# Refining a minibinder against a NigD-like protein

The target is a NigD-like C-terminal beta sandwich domain-containing protein from Bacteroidota.

Target sequence: MNKKTLPLLLLAVLFTIAYTSCKKADDKPVVRESDSYFPLEIGKYVIYNVDSTIWDDTNCVKIVRRYQMMYRVADTFTDTKGRASYRVDVSIRKKAEDPWLIQSVMYATNTGQELELSYSQLRFVKMIYPISEGRTWLGNAYVNTADPGLTYFNDWNYRYVNVDMPFSNGQVNYENTVTVMQIDNKVNDPETQPRENAIRTYSKEVFAKGVGMVYREYYRWTYDASSKNNTDPNLVDTRCLKGDGVILRAVDHN

Starting binder: MDIEEVIDLIHRVAEEFKDNDIDSLKLKIPDGTVQAELTKDGRLKVRVEDDDGDVFYFKTPLEDA

Modelled complex:
Amino acid sequence: MNKKTLPLLLLAVLFTIAYTSCKKADDKPVVRESDSYFPLEIGKYVIYNVDSTIWDDTNCVKIVRRYQMMYRVADTFTDTKGRASYRVDVSIRKKAEDPWLIQSVMYATNTGQELELSYSQLRFVKMIYPISEGRTWLGNAYVNTADPGLTYFNDWNYRYVNVDMPFSNGQVNYENTVTVMQIDNKVNDPETQPRENAIRTYSKEVFAKGVGMVYREYYRWTYDASSKNNTDPNLVDTRCLKGDGVILRAVDHN
Amino acid sequence: MDIEEVIDLIHRVAEEFKDNDIDSLKLKIPDGTVQAELTKDGRLKVRVEDDDGDVFYFKTPLEDA
């Protein structure tokens, strides 16, 4: 009784082993162009050094706060349109030895045609595919710019520049990047036109193959020529601005 | 440092420049480092870096500081 059952069990194990070996093809995931510049895989992260600037026109002080920020792909889900979407946790710490604290959440959706990022209840088209030099799109098209607090997002013509080019963020060098210029708006200049009101809005992001965003530069400020702190037009270097900005420089990733 | 502490520090630095006719200063303070200079055209430039790495920049004519 026991002798007959042992040979059959050994044969079944051998067939099972051979069958499973035939199913283990050497298949690496195909990396789509749409995924190569912003990888969306659970556990993928980028760590940034951050310079956060406030121009305080009440005290005529420029404040630069320095900290670290991490983008981390934490989860996946299917959105209301049936698309694969990802939760990206945004964490901060003051110093490298401090624990990470979650600050906010972004949602990323790669449709194959667009990379969409949603945060603060706003949706941005950060990239379009295929990536080509000089290609333009309305990256803020889903932002309700009729809202008075959001009018400054109106008419941003995102544009690809420096496609497949090296880039240094000042801390790390990357060989294969693309730059997205988003806005470069300037009305007057406090240095040369101290009696005129002025506005500056600048935004650009750089993406590296296999990494994601490796550089972000954003600032928006106004100059009020009638402000008490700006009363002497002959002292150009004392001009007080009102606004904010941020620079993110990637320093680590997996 | 909060902004009110920095403003008080800047005013004290300005008084040192006015009272002692100096044109530059670099000090270690309990909460960070202060660097200040007086430009040739009479502007006081102050940079405060606190121990947390935050930086505060102030520039105004010395007589207004």

Every structure and binding outcome here is a computer prediction, and none was measured in the lab.

## 1. I3L and I7V

Both substitutions fell in the binder's first helix, where I3 rested against the target's V61 and I63, and I7 against its N59. The result was a predicted gain, and this variant became the running best. L3 and V7 kept the same partners, so the contacts don't explain the improvement.

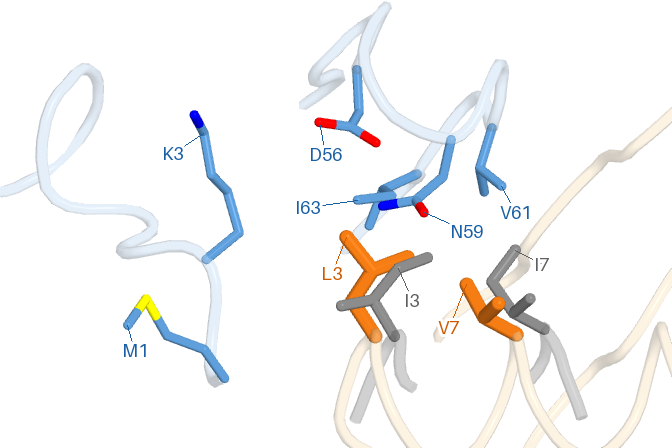
I3L and I7V near target N59, V61 and I63, with old side chains gray, new ones orange and target residues blue. These views use one predicted model apiece and draw its polar contacts as dashes; the text follows the consensus of the predictions, so the two can differ.

## 2. L3M and K59E

L3 touched target V61 and I63, while K59, on the binder's fourth strand, formed a salt bridge with target D237. Substituting methionine and glutamate was predicted to diminish binding. M3 additionally reached target N59, but E59 only grazed target T238. A negative charge probably suits the acidic D237 poorly.

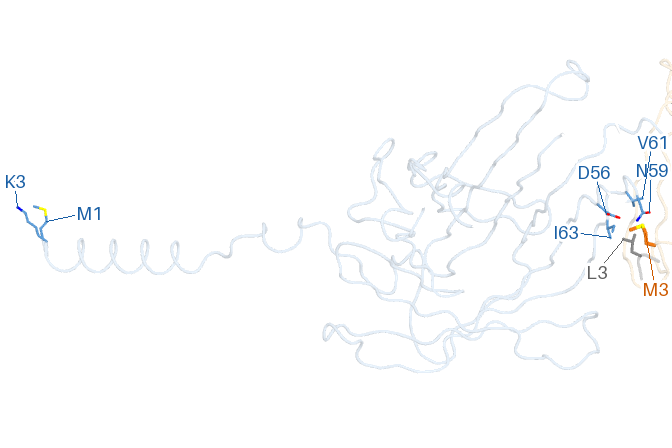
L3M near target N59, V61 and I63.

## 3. V7L and D54E

V7 lay against target N59. On the fourth strand, binder D54 formed salt bridges with target R65 and K94 and a hydrogen bond to the backbone of target R66. Lengthening both side chains brought a large predicted loss.

L7 kept its partner. E54 held R65 and met target I63 but gave up K94 and R66, suggesting that glutamate is too long here. Binder D52 also left K94, and binder K59 lost its salt bridge.

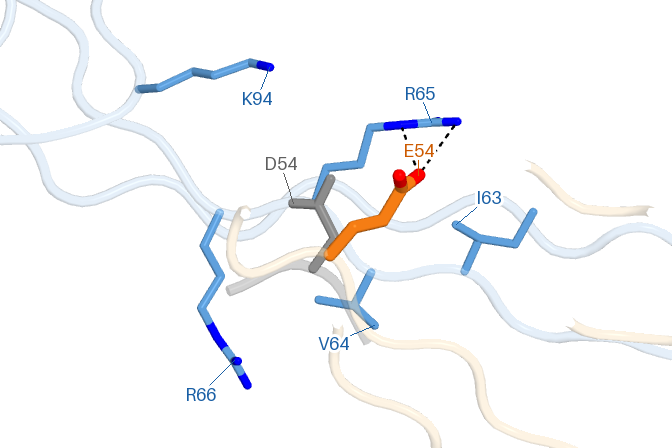
D54E with target I63, R65, R66 and K94.

## 4. L3F and P61E

These substitutions replaced L3, beside target V61 and I63, and the fourth strand's P61, which leaned on target L235. A predicted loss followed. F3 kept both partners, whereas E61 found no lasting contact. Binder K59 gained a backbone hydrogen bond with target C60 but lost its salt bridge, so the strand may have settled less favorably.

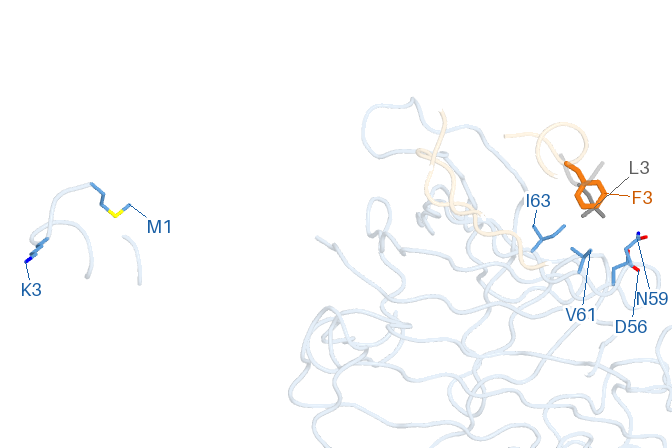
L3F beside target V61 and I63.

## 5. D2Q and V7T

Binder D2, in a loop, had no consistent partner, and V7 touched target N59. Together, glutamine and threonine were predicted to diminish binding. Q2 remained unengaged and T7 merely brushed N59. Threonine resembles valine in shape, so its polar hydroxyl may be the drawback.

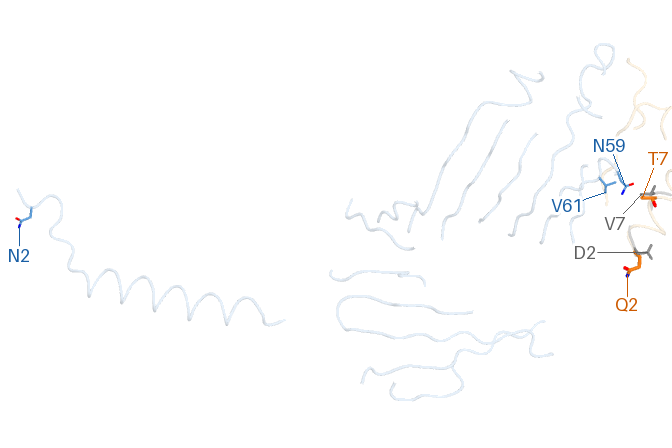
V7T and D2Q with target N2, N59 and V61.

## 6. M1W and K59S

At the binder's tip, M1 skimmed target R65, while K59 paired with target D237. This variant produced a predicted loss. W1 was just as peripheral as methionine, and S59 only grazed target C60. The likely cost was the salt bridge, which a short, neutral serine cannot make.

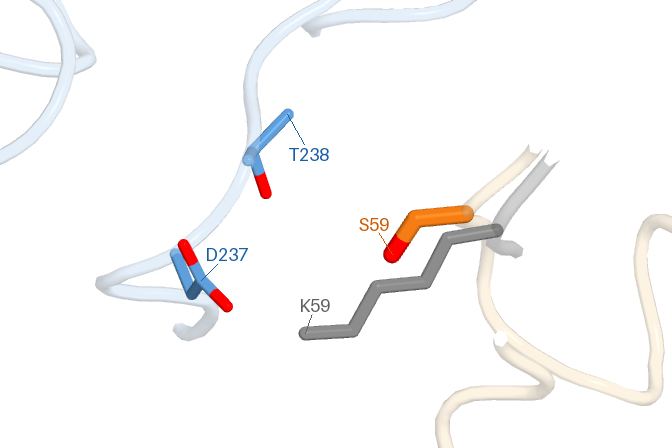
K59S near target D237 and T238.

## 7. D41N and D54S

Two binder aspartates became neutral: D41, in a loop without steady target contact, and D54, which engaged target R65, R66 and K94. Predicted binding fell sharply. N41 found no partner, and S54 still touched R65 but made neither the salt bridges nor the hydrogen bond. This basic patch apparently needs a negative charge.

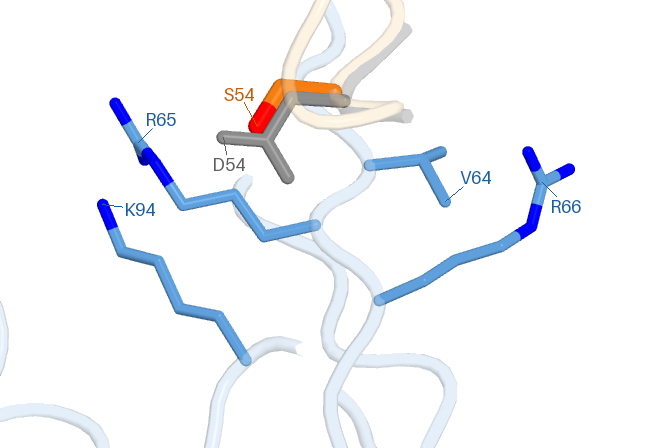
D54S with target R65, R66 and K94.

## 8. L3K and Y57I

L3 sat against target V61 and I63. Binder Y57, on the fourth strand, lay across target K62 and V64 and shared a backbone hydrogen bond with K62. The substitutions were predicted to diminish binding greatly.

Binder K3 gained a salt bridge with target D56 but left V61, as did binder F56. I57 kept the backbone bond but missed V64. The new charge pair probably could not repay the lost hydrophobic packing.

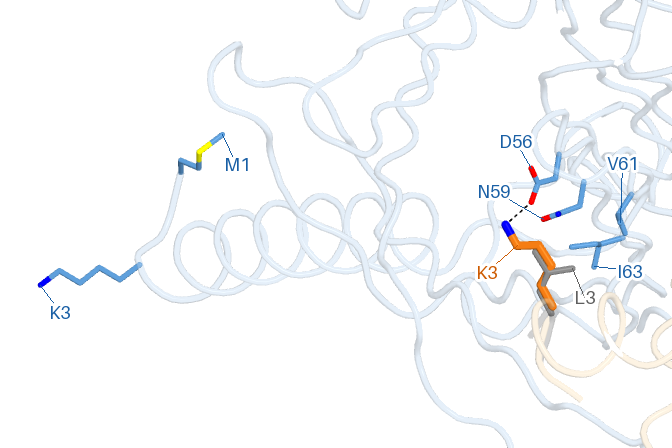
L3K near target D56, V61 and I63.

## 9. L3I and F56L

Binder L3 and the fourth strand's F56 both covered target V61 and I63. Restoring isoleucine at 3 and placing leucine at 56 gave a predicted loss. L56 retained both partners, but I3 reached only I63. Leucine beside an aromatic ring may cover this hydrophobic patch more fully.

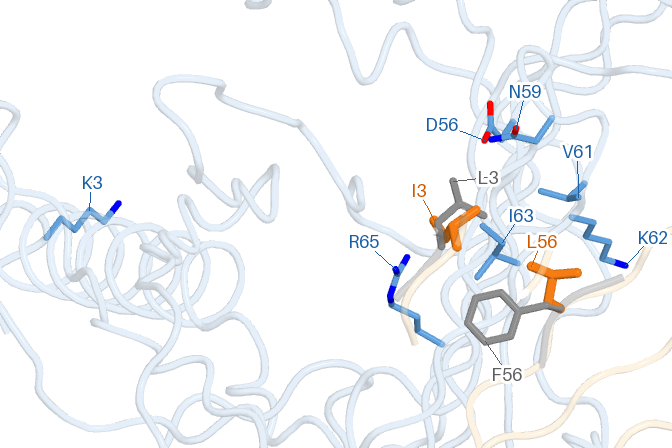
L3I and F56L around target V61 and I63.

## 10. Y57W and K59N

Before this change, Y57 spanned target K62 and V64, and K59 bridged to target D237. The variant was predicted to diminish binding. W57 held K62 but, despite its bulk, lost V64, while uncharged N59 on the binder only skimmed target C60 and D237. Either missing interaction could account for the decline.

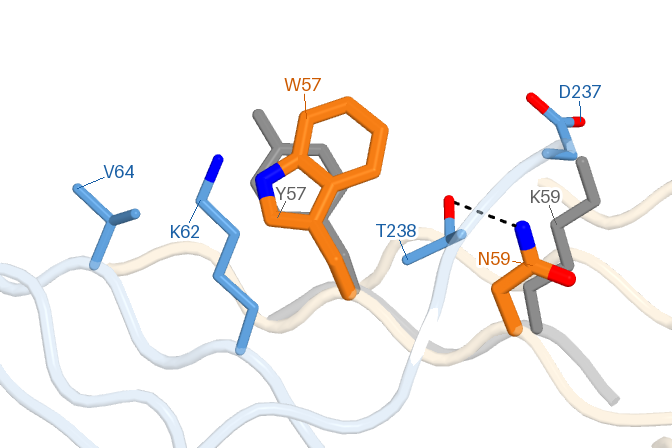
Y57W and K59N with target K62, V64, D237 and T238.

## 11. E4R and V7Y

In the first helix, E4 had no regular target partner and V7 touched target N59. The outcome was a predicted loss. R4 stayed unengaged, while Y7 hydrogen-bonded to N59 and reached target V61. Binder L3 and F56 both lost V61, suggesting that the large ring crowded them out.

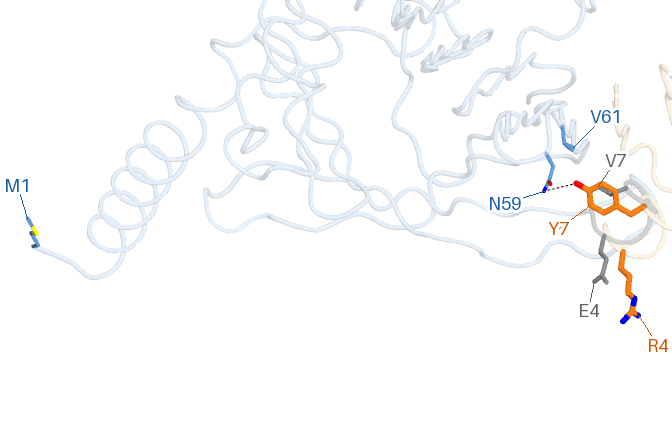
V7Y and E4R near target M1, N59 and V61.

## 12. R43K and E49K

On the binder's third strand, R43 lightly brushed target N234 through D237, and E49 grazed target R66. Lysine at both positions led to a predicted loss. K43 settled against D237, but K49 had no stable contact, and binder D41 ended up near D237. Repulsion between those aspartates, or between K49 and R66, may have contributed.

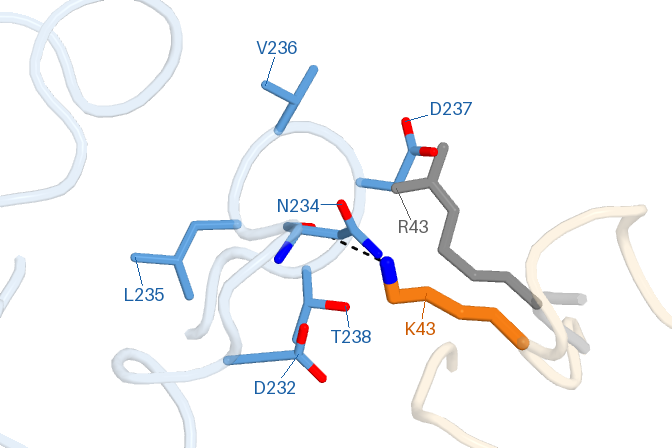
R43K beside target N234, L235, V236 and D237.

## 13. D54E and K59R

Both substitutions conserved charge, at D54, which held target R65, R66 and K94, and at K59, the partner of target D237. The predicted loss was large. E54 again kept only R65, and R59 touched target D237 and T238 without forming a salt bridge. Geometry seems to matter alongside charge.

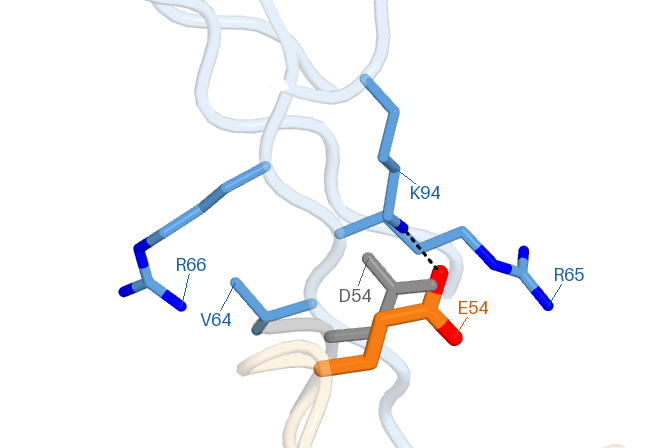
D54E near target R65, R66 and K94.

## 14. D2E and T60K

Binder D2 lacked a steady partner, and T60, on the fourth strand, made only glancing contact with target T238. This variant was predicted to boost binding greatly and became the running best.

E2 stayed unengaged, but K60 lay against target C60 and hydrogen-bonded to target N229. Binder L3 also picked up target D56. Lysine's long reach and polar tip are the likelier explanation, although neither substitution was tried alone.

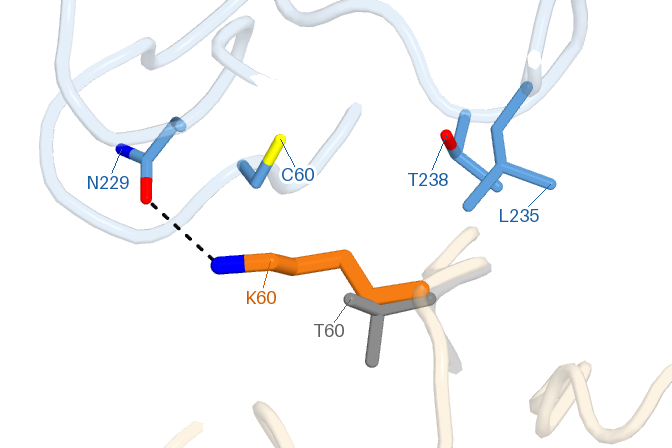
T60K with target C60, N229, L235 and T238.

## 15. F58M and K59L

On the fourth strand, F58 skimmed target N59, C60 and V61, and K59 still paired with target D237. Methionine and leucine brought a predicted loss. M58 just brushed C60, and L59 made only faint contact with target D237 and T238. The salt bridge vanished along with binder K60's hydrogen bond to target N229, which plausibly explains the setback.

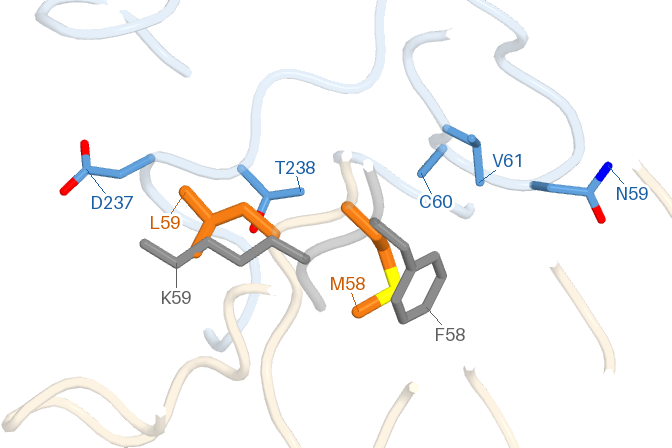
K59L and F58M near target C60, D237 and T238.

## What this target wants from a binder

The best design carried D2E, I3L, I7V and T60K, a large predicted gain over the start, with a confidently modelled interface.

Final binder: MELEEVVDLIHRVAEEFKDNDIDSLKLKIPDGTVQAELTKDGRLKVRVEDDDGDVFYFKKPLEDA

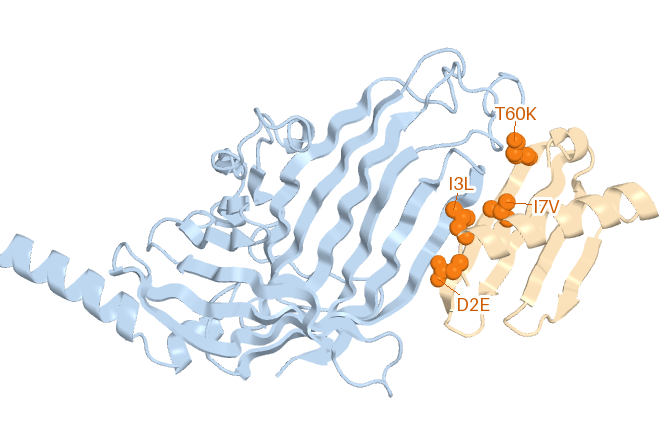
The final complex, with the target pale blue, the binder pale orange and side chains that differ from the start as orange spheres.

The predictions favor a binder strand that pairs with the target's, with binder V55 and Y57 making backbone hydrogen bonds to target V64 and K62. Along it, they favor aspartate at 54 for target R65, R66 and K94, tyrosine at 57 to span K62 and V64, lysine at 59 for target D237, and lysine at 60 for target C60 and N229. Nonpolar binder residues complete the interface: L3 and F56 over target V61 and I63, a compact V7 beside target N59, and P61 against target L235.

The predictions most strongly discourage replacing binder D54, even with glutamate, and every variant that replaced K59 also fared worse. Charge at binder position 3, and extra bulk or polarity at 7, look unfavorable too. Because substitutions always came in pairs, each single-position preference remains an inference.